# A nanobody against a RelE-family toxin from Mobiluncus mulieris

The starting design was a nanobody that laid its three binding loops, CDR1 to CDR3, against a largely helical face of the RelE-family toxin component from Mobiluncus mulieris. Structures and changes in binding were all computed, and none was measured experimentally.

Target sequence: MKKVVYSARAEQQLWELQDYIAVKSGFLDVGESFISEIVDFCDSMGELPLLGTLREDLRPGLRIVGFRRRVVIAYVARAKRIEILGVFYGGQDYESRLSTDGN

Starting nanobody: QVQLQESGGGLVQAGGSLRLSCAASGTVFSLLAMGWYRQAPGKQREWVAGINSRGITDYADFVKGRFTISRDNAKNTVFLQMNSLKPEDTAVYYCNRGKNARSPSRTPWGKGTQVTVSS

Here is the predicted structure of the unmutated complex.
């Protein structure tokens, strides 16, 4: 089972998403529950790391996978770890954000 | 995958105190609620205390006033200070990365830490 680690971008995006949901719903625990579900989903990828769609057009080794219709999780599966590179919500333009050199 | 390590249990006389620790791995600890649960032999696991991402605490009635949950986000650690212990507190204590302060996530349970309170 591969260890799951989060990039600084992914951590910041999770912070922002939790706050966004807390404000929209009026309840912090709704935001916390949603982030917990994303983390559970990411942990499950340690068992099945190749489920996401390969997007090497954007970045070498990049995979994307959807969670709950509105969340896109971008990651790379390494030998011993899964690196979560981004968590995007509500149609954010993840393609432009993940193309480091215009790839 | 979050890994959880409980420690601090032991044998203590009734009326005594113990402090449990739960070390969690993961870079998103501060975003998550944490909780303590316990399971006595032959009983179902029950919620004991929780702390949300903002540090707000909540407690089961049977421990209120005696137990205190706290967290140290810099060390990815949650604590349970247990005072005025009673024989009925004897159980294996588990921490869990919560869905929220009262509900466990799907994180696999650890081995727990045994607390034994003698009369």
């Amino acid at each position: 089972m591969k260890k799951v680690v989060y990039s600084a971008r992914a951590e910041q995006q999770l912070w922002e998403l939790q706050d966004y949901i807390a404000v929209k719903s009026g309840f912090l625990d709704v935001g916390e529950s949603f982030i917990s579900e994303i983390v559970d989903f990411c942990d499950s990828m340690g068992e099945l790391p190749l489920l996401g769609t390969l997007r090497e057009d954007l970045r070498p080794g990049l995979r994307i996978v959807g969670f709950r219709r509105r969340v896109v999780i971008a990651y790379v599966a390494r030998a011993k770890r899964i690196e979560i590179l981004g968590v995007f919500y509500g149609g954010q333009d993840y393609e432009s954000r993940l193309s480091t050199d215009g790839n | 995958q979050v890994q959880l390590q409980e420690s601090g249990g032991g044998l203590v006389q009734a009326g005594g105190s113990l402090r449990l620790s739960c070390a969690a791995s993961g870079t998103v600890f501060s975003l998550l609620a944490m909780g303590w649960y316990r399971q006595a032999p032959g009983k179902q696991r029950e919620w004991v205390a929780g702390i949300n991402s903002r540090g707000i605490t909540d407690y089961a009635d049977f421990v209120k006033g005696r137990f205190t949950i706290s967290r140290d986000n810099a060390k990815n650690t949650v604590f349970l200070q247990m005072n005025s212990l009673k024989p009925e507190d004897t159980a294996v204590y588990y921490c869990n990365r919560g869905k929220n302060a009262r509900s466990p996530s799907r994180t696999p349970w650890g081995k727990g830490t045994q607390v034994t309170v003698s009369s």

Residues are numbered sequentially along each chain, not by an antibody scheme. In CDR1, Val28 rested against target Tyr6, and Leu31 against target Leu14 and Trp15. In CDR2, Ser53 hydrogen-bonded to target Glu32, and Arg54 lay against target Leu28. In CDR3, Arg97 formed a salt bridge with target Asp40, while Lys99 and Asn100 engaged target Ser33. Each variant was made from, and compared with, the best design so far, called the template.

## The central helices and the loops facing them

The variant combining Leu31→Val and Lys99→Arg came out ahead in the prediction. The shorter valine kept leucine's contacts with target Leu14 and Trp15 and its backbone hydrogen bond to target Gln18, and added target Ile35. Arg99 kept a backbone link to target Ser33 and reached Ser36 on the same helix, while the binder's Ser30 gained a hydrogen bond to target Glu11. A closer fit was the likely cause, though neither substitution could be credited alone. Both entered the template.

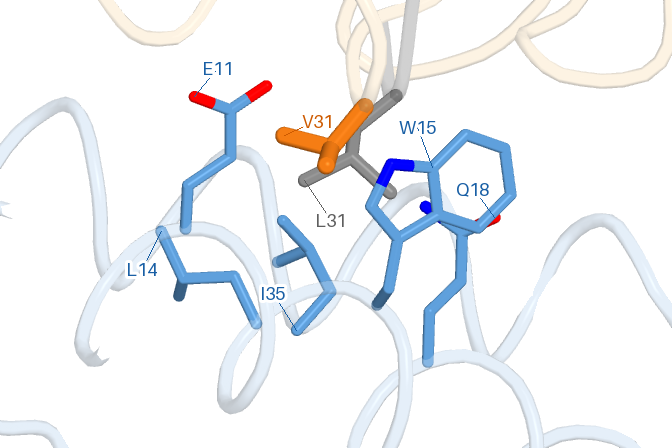
Leu31→Val beside target Glu11, Leu14, Trp15, Gln18 and Ile35, with the old side chain gray, the new one orange and target residues blue. Dashes in these pictures mark polar contacts in a single prediction; the text goes by what most predictions agree on, which may be fewer bonds.

Ser53→Gln with Arg97→Leu was predicted to be deleterious. Glutamine stayed against target Trp15 but lacked serine's hydrogen bond to target Gln18. Leucine retained none of arginine's contacts with target Ser36, Val39 and Asp40. An uncharged side chain cannot form a salt bridge, which plausibly contributed.

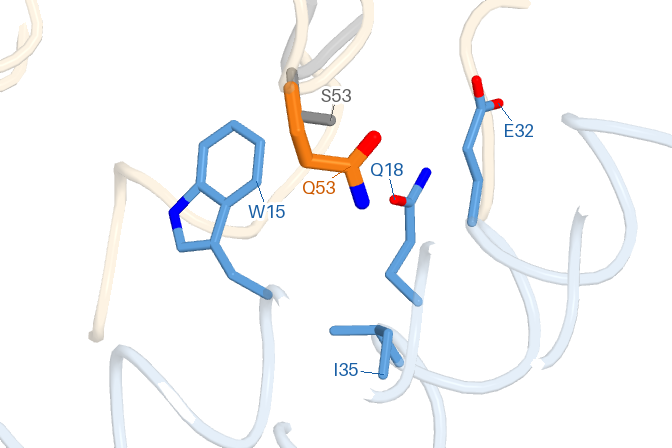
Ser53→Gln with target Trp15, Gln18, Glu32 and Ile35.

On its own, Arg54→Asn gave a predicted loss. In the template, arginine hydrogen-bonded to target Gln18, paired with target Asp19 and lay against target Leu28. Asparagine only grazed the surface, suggesting that this position needed length, positive charge or both.

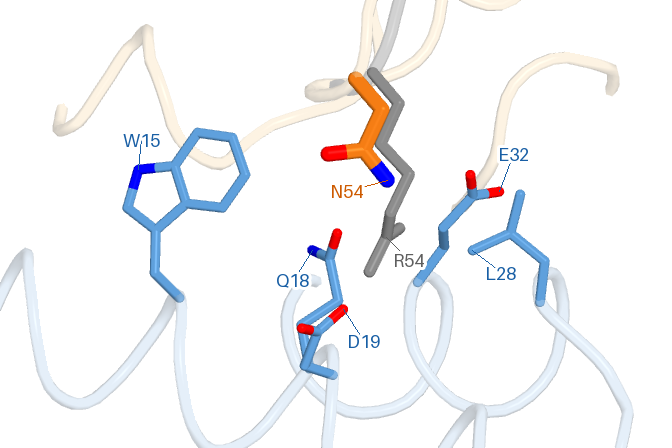
Arg54→Asn with target Trp15, Gln18, Asp19 and Leu28.

## CDR3 and the acidic surface

Ser30→Glu together with Gly98→Arg came out behind in the prediction. Serine's hydrogen bonds to target Glu11 and Trp15 gave way to a negative charge close to that glutamate, a probable repulsion. Arg98 formed a salt bridge with target Glu32, but the neighboring Arg99 and Asn100 lost contacts with target Ser33 and Asp29.

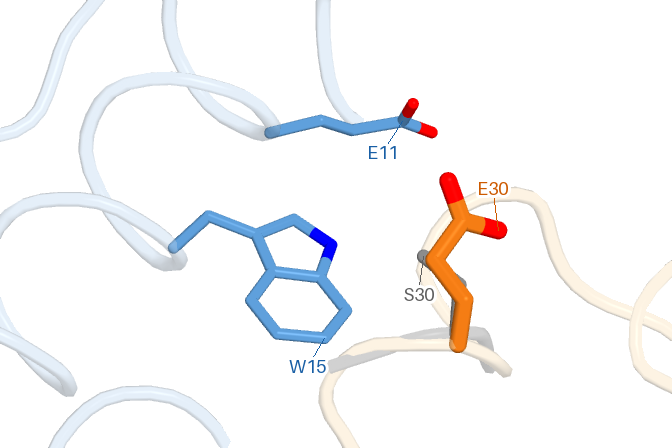
Ser30→Glu with target Glu11 and Trp15.

A predicted loss followed from Gly98→Leu and Ser105→Arg. Arg105 turned a marginal contact with target Asp40 into a salt bridge, but Leu98 found no lasting partner. Arg99 let go of target Ser33 and Asn100 of target Asp29, and the new ion pair apparently could not compensate.

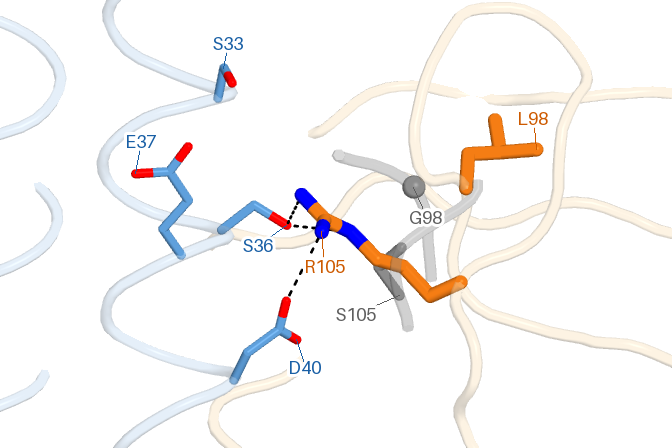
Ser105→Arg and Gly98→Leu with target Ser33, Ser36, Glu37 and Asp40.

The pair Thr27→Ile and Gly98→Tyr was predicted to be deleterious. Threonine had brushed target Tyr6 and glycine target Ser36, whereas neither replacement held a contact. Although Arg97 gained a hydrogen bond to the backbone of target Ser36, Arg99 and Asn100 again withdrew from target Ser33 and Asp29.

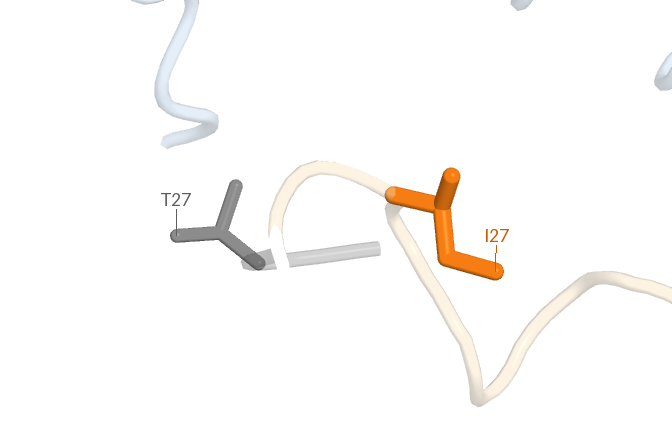
Thr27→Ile, with the old binder laid onto the new pose and no target residue close enough to be drawn.

## The hydrophobic patch under CDR1

With Val31→Leu and Arg99→Tyr, the variant fell behind in the prediction. Leucine reproduced valine's contacts, target Ile35 included, while tyrosine lost arginine's hold on target Ser33 and Ser36. That pointed toward position 99, although the binder's Ser30 also lost target Glu11 and its Leu32 left target Val39.

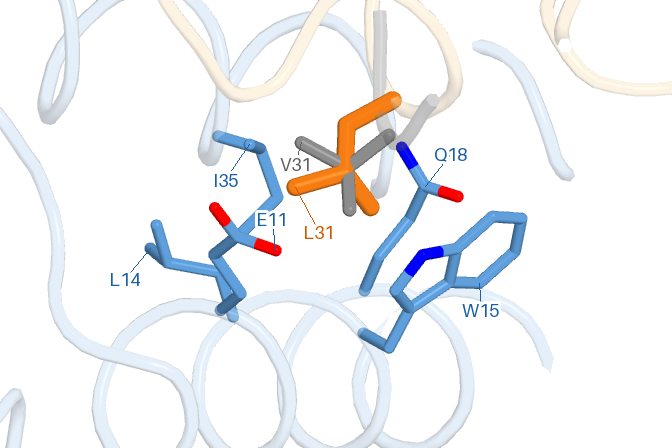
Val31→Leu with target Glu11, Leu14, Trp15, Gln18 and Ile35.

Combining Val31→Met with Asn100→Arg produced a predicted loss. Methionine covered the same hydrophobic patch and also leaned on target Gln18, but Arg100 gave up asparagine's contacts with target Asp29 and Ser33. As with leucine at position 31, Ser30 and Asn52 lost their hydrogen bonds to target Glu11 and Glu32, hinting that a longer side chain shifted the surrounding loops.

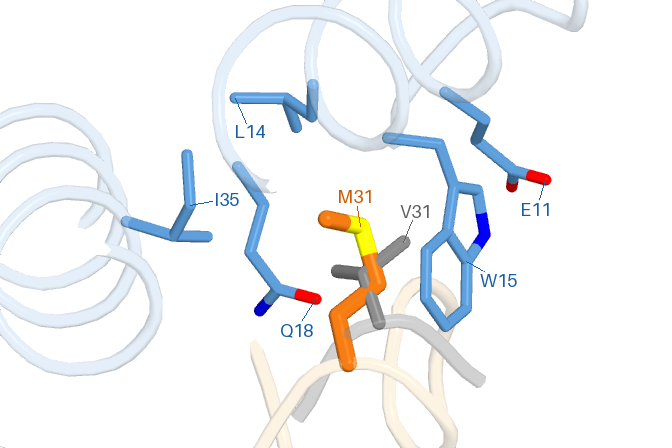
Val31→Met with target Glu11, Leu14, Trp15, Gln18 and Ile35.

## The loops around target Glu32

The single substitution Gly98→Ile was predicted to be deleterious. Like glycine, isoleucine merely skimmed target Ser36, yet Arg99 lost target Ser33 and Asn100 lost target Asp29. Glycine permits backbone angles that other residues disfavor, so it probably served by shaping CDR3.

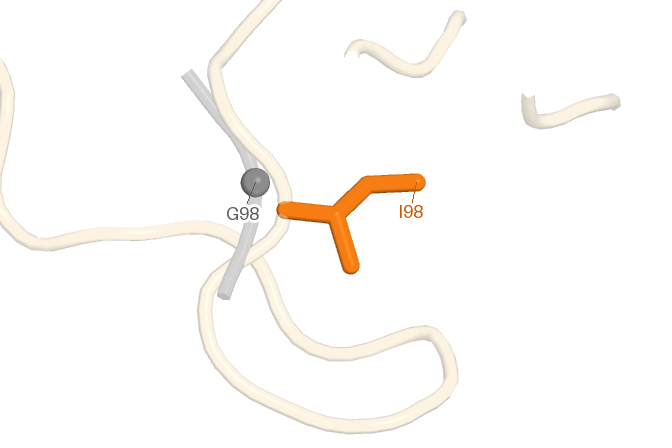
Gly98→Ile, with no target residue close enough to be drawn.

Asn52→Gly with Gly98→Ala came out behind in the prediction. Removing asparagine ended its hydrogen bond to target Glu32, although Ser53 took up that partner. Even with a residue as small as alanine at 98, the same CDR3 contacts disappeared, consistent with a need for glycine there.

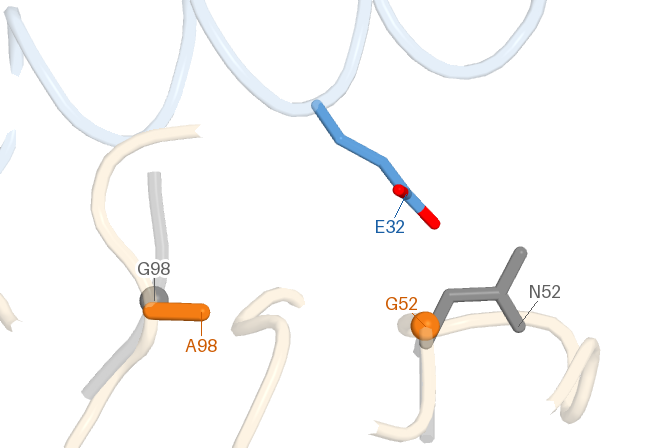
Asn52→Gly and Gly98→Ala with target Glu32.

## The edges of the interface

Gly26→Trp, made alone, was predicted to be beneficial. Glycine had held no contact, whereas tryptophan, whose ring NH is a hydrogen-bond donor, bonded to target Asp43. The binder's Val28 also reached target Leu14, and Arg97 bonded to the backbone of target Ser36. These additions seemingly outweighed the contacts that Arg99 and Asn100 lost with target Ser33, and Trp26 joined the template.

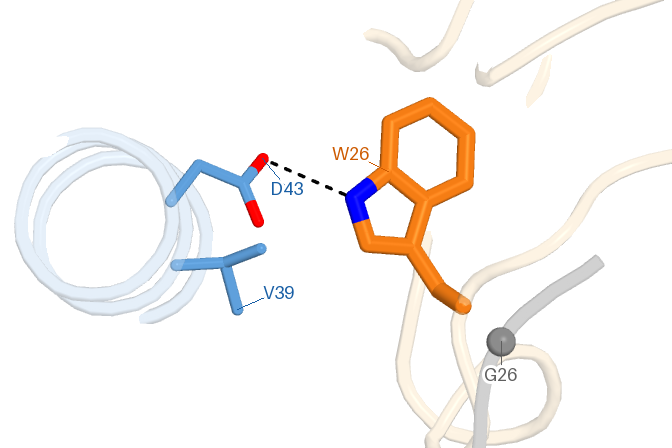
Gly26→Trp with target Val39 and Asp43.

Ser30→Leu led to a predicted loss. Leucine lay against target Trp15 but could not replace serine's hydrogen bond to target Glu11. Val31 also slipped from target Ile35, and Ser53 from target Trp15. Taken with the glutamate variant, this suggested that a small, neutral hydrogen-bond donor suited the position.

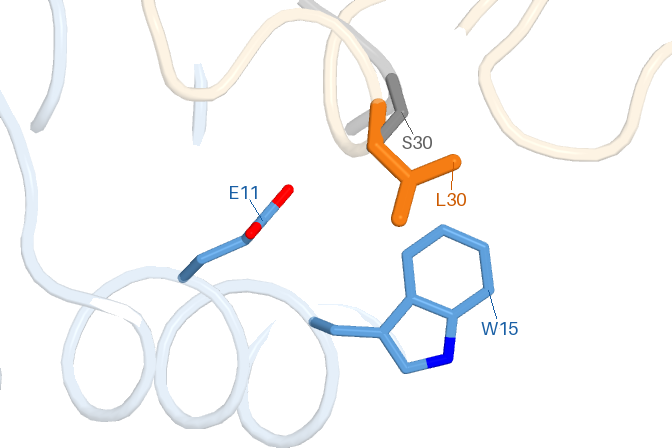
Ser30→Leu with target Glu11 and Trp15.

A predicted gain came from Thr57→Ile and Arg102→Gly. Neither position held a contact before or after, so direct interactions did not explain it. Elsewhere, Arg99 exchanged its backbone link to target Ser33 for salt bridges with target Asp29 and Glu32, and Arg54 moved from target Leu28 to Trp15. The loops may have settled differently, but the two effects could not be separated. Both substitutions were carried forward.

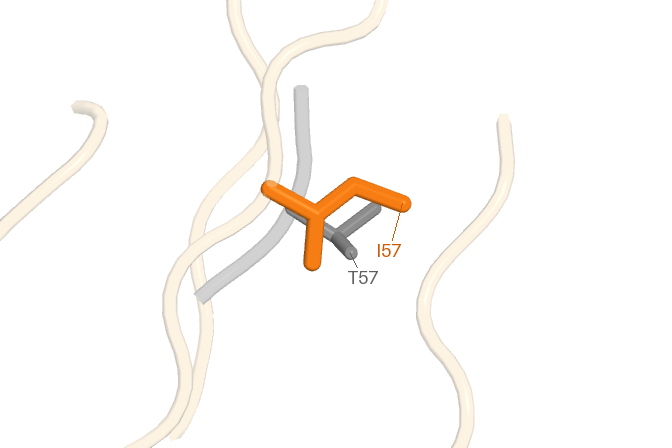
Thr57→Ile, with no target residue close enough to be drawn.

## CDR1 and its neighboring loops

Ser53→Arg came out behind in the prediction. Arginine kept serine's contacts with target Trp15 and Gln18 and added a salt bridge with target Asp19. However, Val28 and Val31 both lost target Leu14, and Val31 also lost target Ile35. The larger side chain seemed to buy its ion pair at the expense of hydrophobic packing in CDR1.

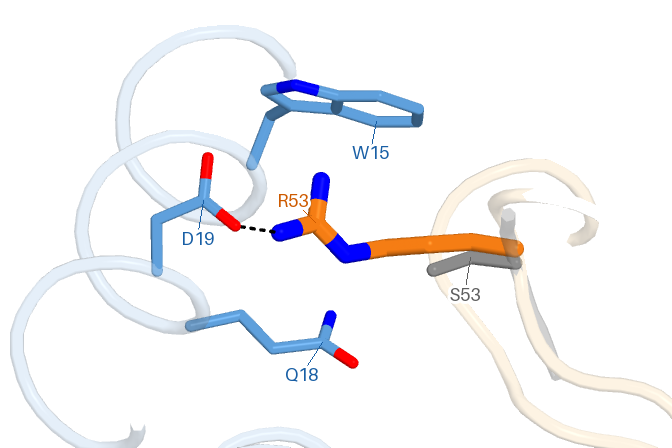
Ser53→Arg with target Trp15, Gln18 and Asp19.

The reversion Trp26→Gly was predicted to be deleterious. With tryptophan's hydrogen bond gone, Thr27 took over target Asp43 but abandoned target Val5 and the backbone of target Tyr6. Val28 lost target Leu14 and touched target Val39. Tryptophan therefore appeared to keep CDR1 in register as well as making a bond of its own.

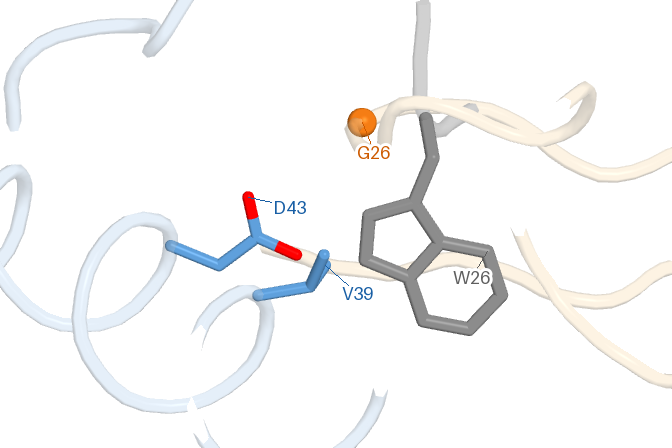
Trp26→Gly with target Val39 and Asp43.

Pairing Trp26→Gly with Ala101→Pro also gave a predicted loss. Neither alanine nor proline engaged the target, and CDR1 rearranged just as it had with the reversion alone. The missing tryptophan was a sufficient explanation, leaving proline's own effect unclear.

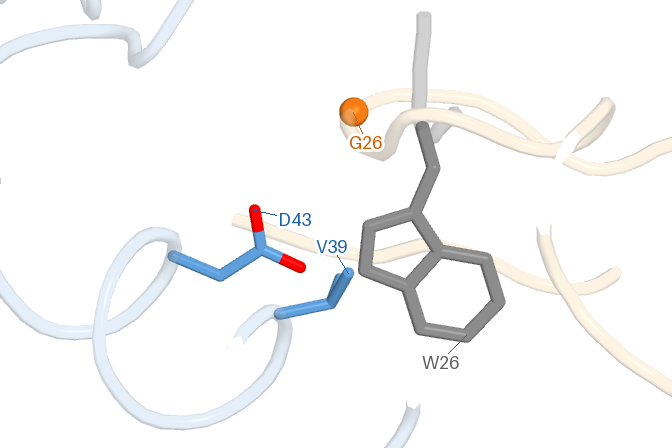
Trp26→Gly in the variant that also carried Ala101→Pro, with target Val39 and Asp43.

The variant carrying Val31→Phe and Ser105→Asn came out far behind in the prediction. Phenylalanine still touched target Leu14 and Trp15 but lost target Ile35 and the backbone bond to target Gln18. Thr27 left target Val5 and Tyr6, and Val28 left target Leu14. Asn105 gave up only a faint contact with target Asp40, so an oversized ring at 31 was the likelier cause.

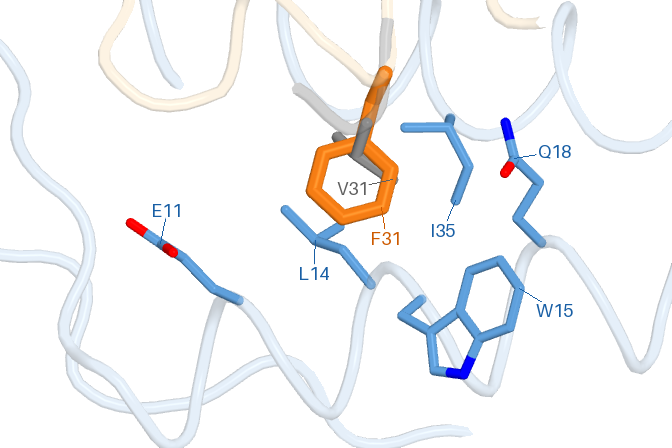
Val31→Phe with target Glu11, Leu14, Trp15, Gln18 and Ile35.

Asn52→Gly with Asn100→Thr was predicted to be neutral, and the template was kept. The asparagines' hydrogen bonds to target Glu32 and Asp29 faded to glancing contacts, while the binder's Ile56 settled against target Leu28. Those bonds may have been worth little, perhaps because Arg99 already engaged both acids, or the new packing may have offset them.

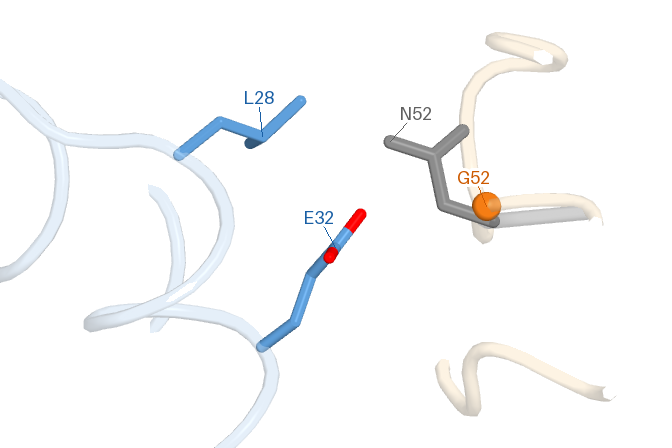
Asn52→Gly with target Leu28 and Glu32.

Ser53→Val and Ile56→Val together were a predicted loss. Val56 made firmer contact with target Leu28 than isoleucine had, but Val53 lay against target Trp15 and Gln18 without serine's hydrogen bond. Thr27 and Val28 again lost their hold on target Val5, Tyr6 and Leu14, which suggested that changes in CDR2 could unseat CDR1.

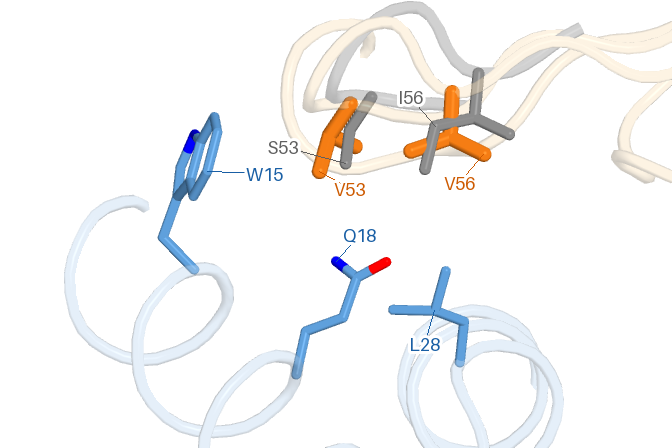
Ser53→Val and Ile56→Val with target Trp15, Gln18 and Leu28.

## What the target asks of a binder

The best design carried Gly26→Trp, Leu31→Val, Thr57→Ile, Lys99→Arg and Arg102→Gly. It came out far ahead of the starting nanobody in the prediction, and its interface was modelled with confidence.

Final nanobody: QVQLQESGGGLVQAGGSLRLSCAASWTVFSVLAMGWYRQAPGKQREWVAGINSRGIIDYADFVKGRFTISRDNAKNTVFLQMNSLKPEDTAVYYCNRGRNAGSPSRTPWGKGTQVTVSS

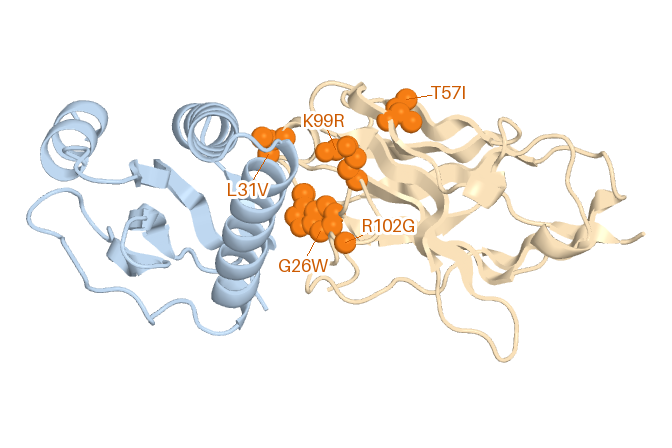
The whole final complex, with the target pale blue, the binder pale orange and side chains that differ from the start as orange spheres.

The predictions favored a well-seated CDR1. Val31 filled the patch formed by target Leu14, Trp15 and Ile35, flanked by Val28 against target Tyr6 and Leu14, and by Leu32 against target Val39. Trp26 hydrogen-bonded to target Asp43, and Thr27 to the backbone of target Tyr6. Small hydroxyl side chains were preferred at 30 and 53, facing target Glu11 and Gln18.

Around this core, the predictions favored arginine at 54 for target Asp19, at 97 for target Asp40, and at 99 for target Asp29 and Glu32, although only position 54 was tested alone. Glycine was preferred at 98, while the asparagines at 52 and 100 appeared replaceable.

The predictions argued against any side chain at 98, an acid facing target Glu11, bulk at 53 and, probably, an aromatic ring at 31. They also argued against adding arginine merely because an acid lay nearby, since variants with a new salt bridge fell behind when neighboring residues lost their hold on the target.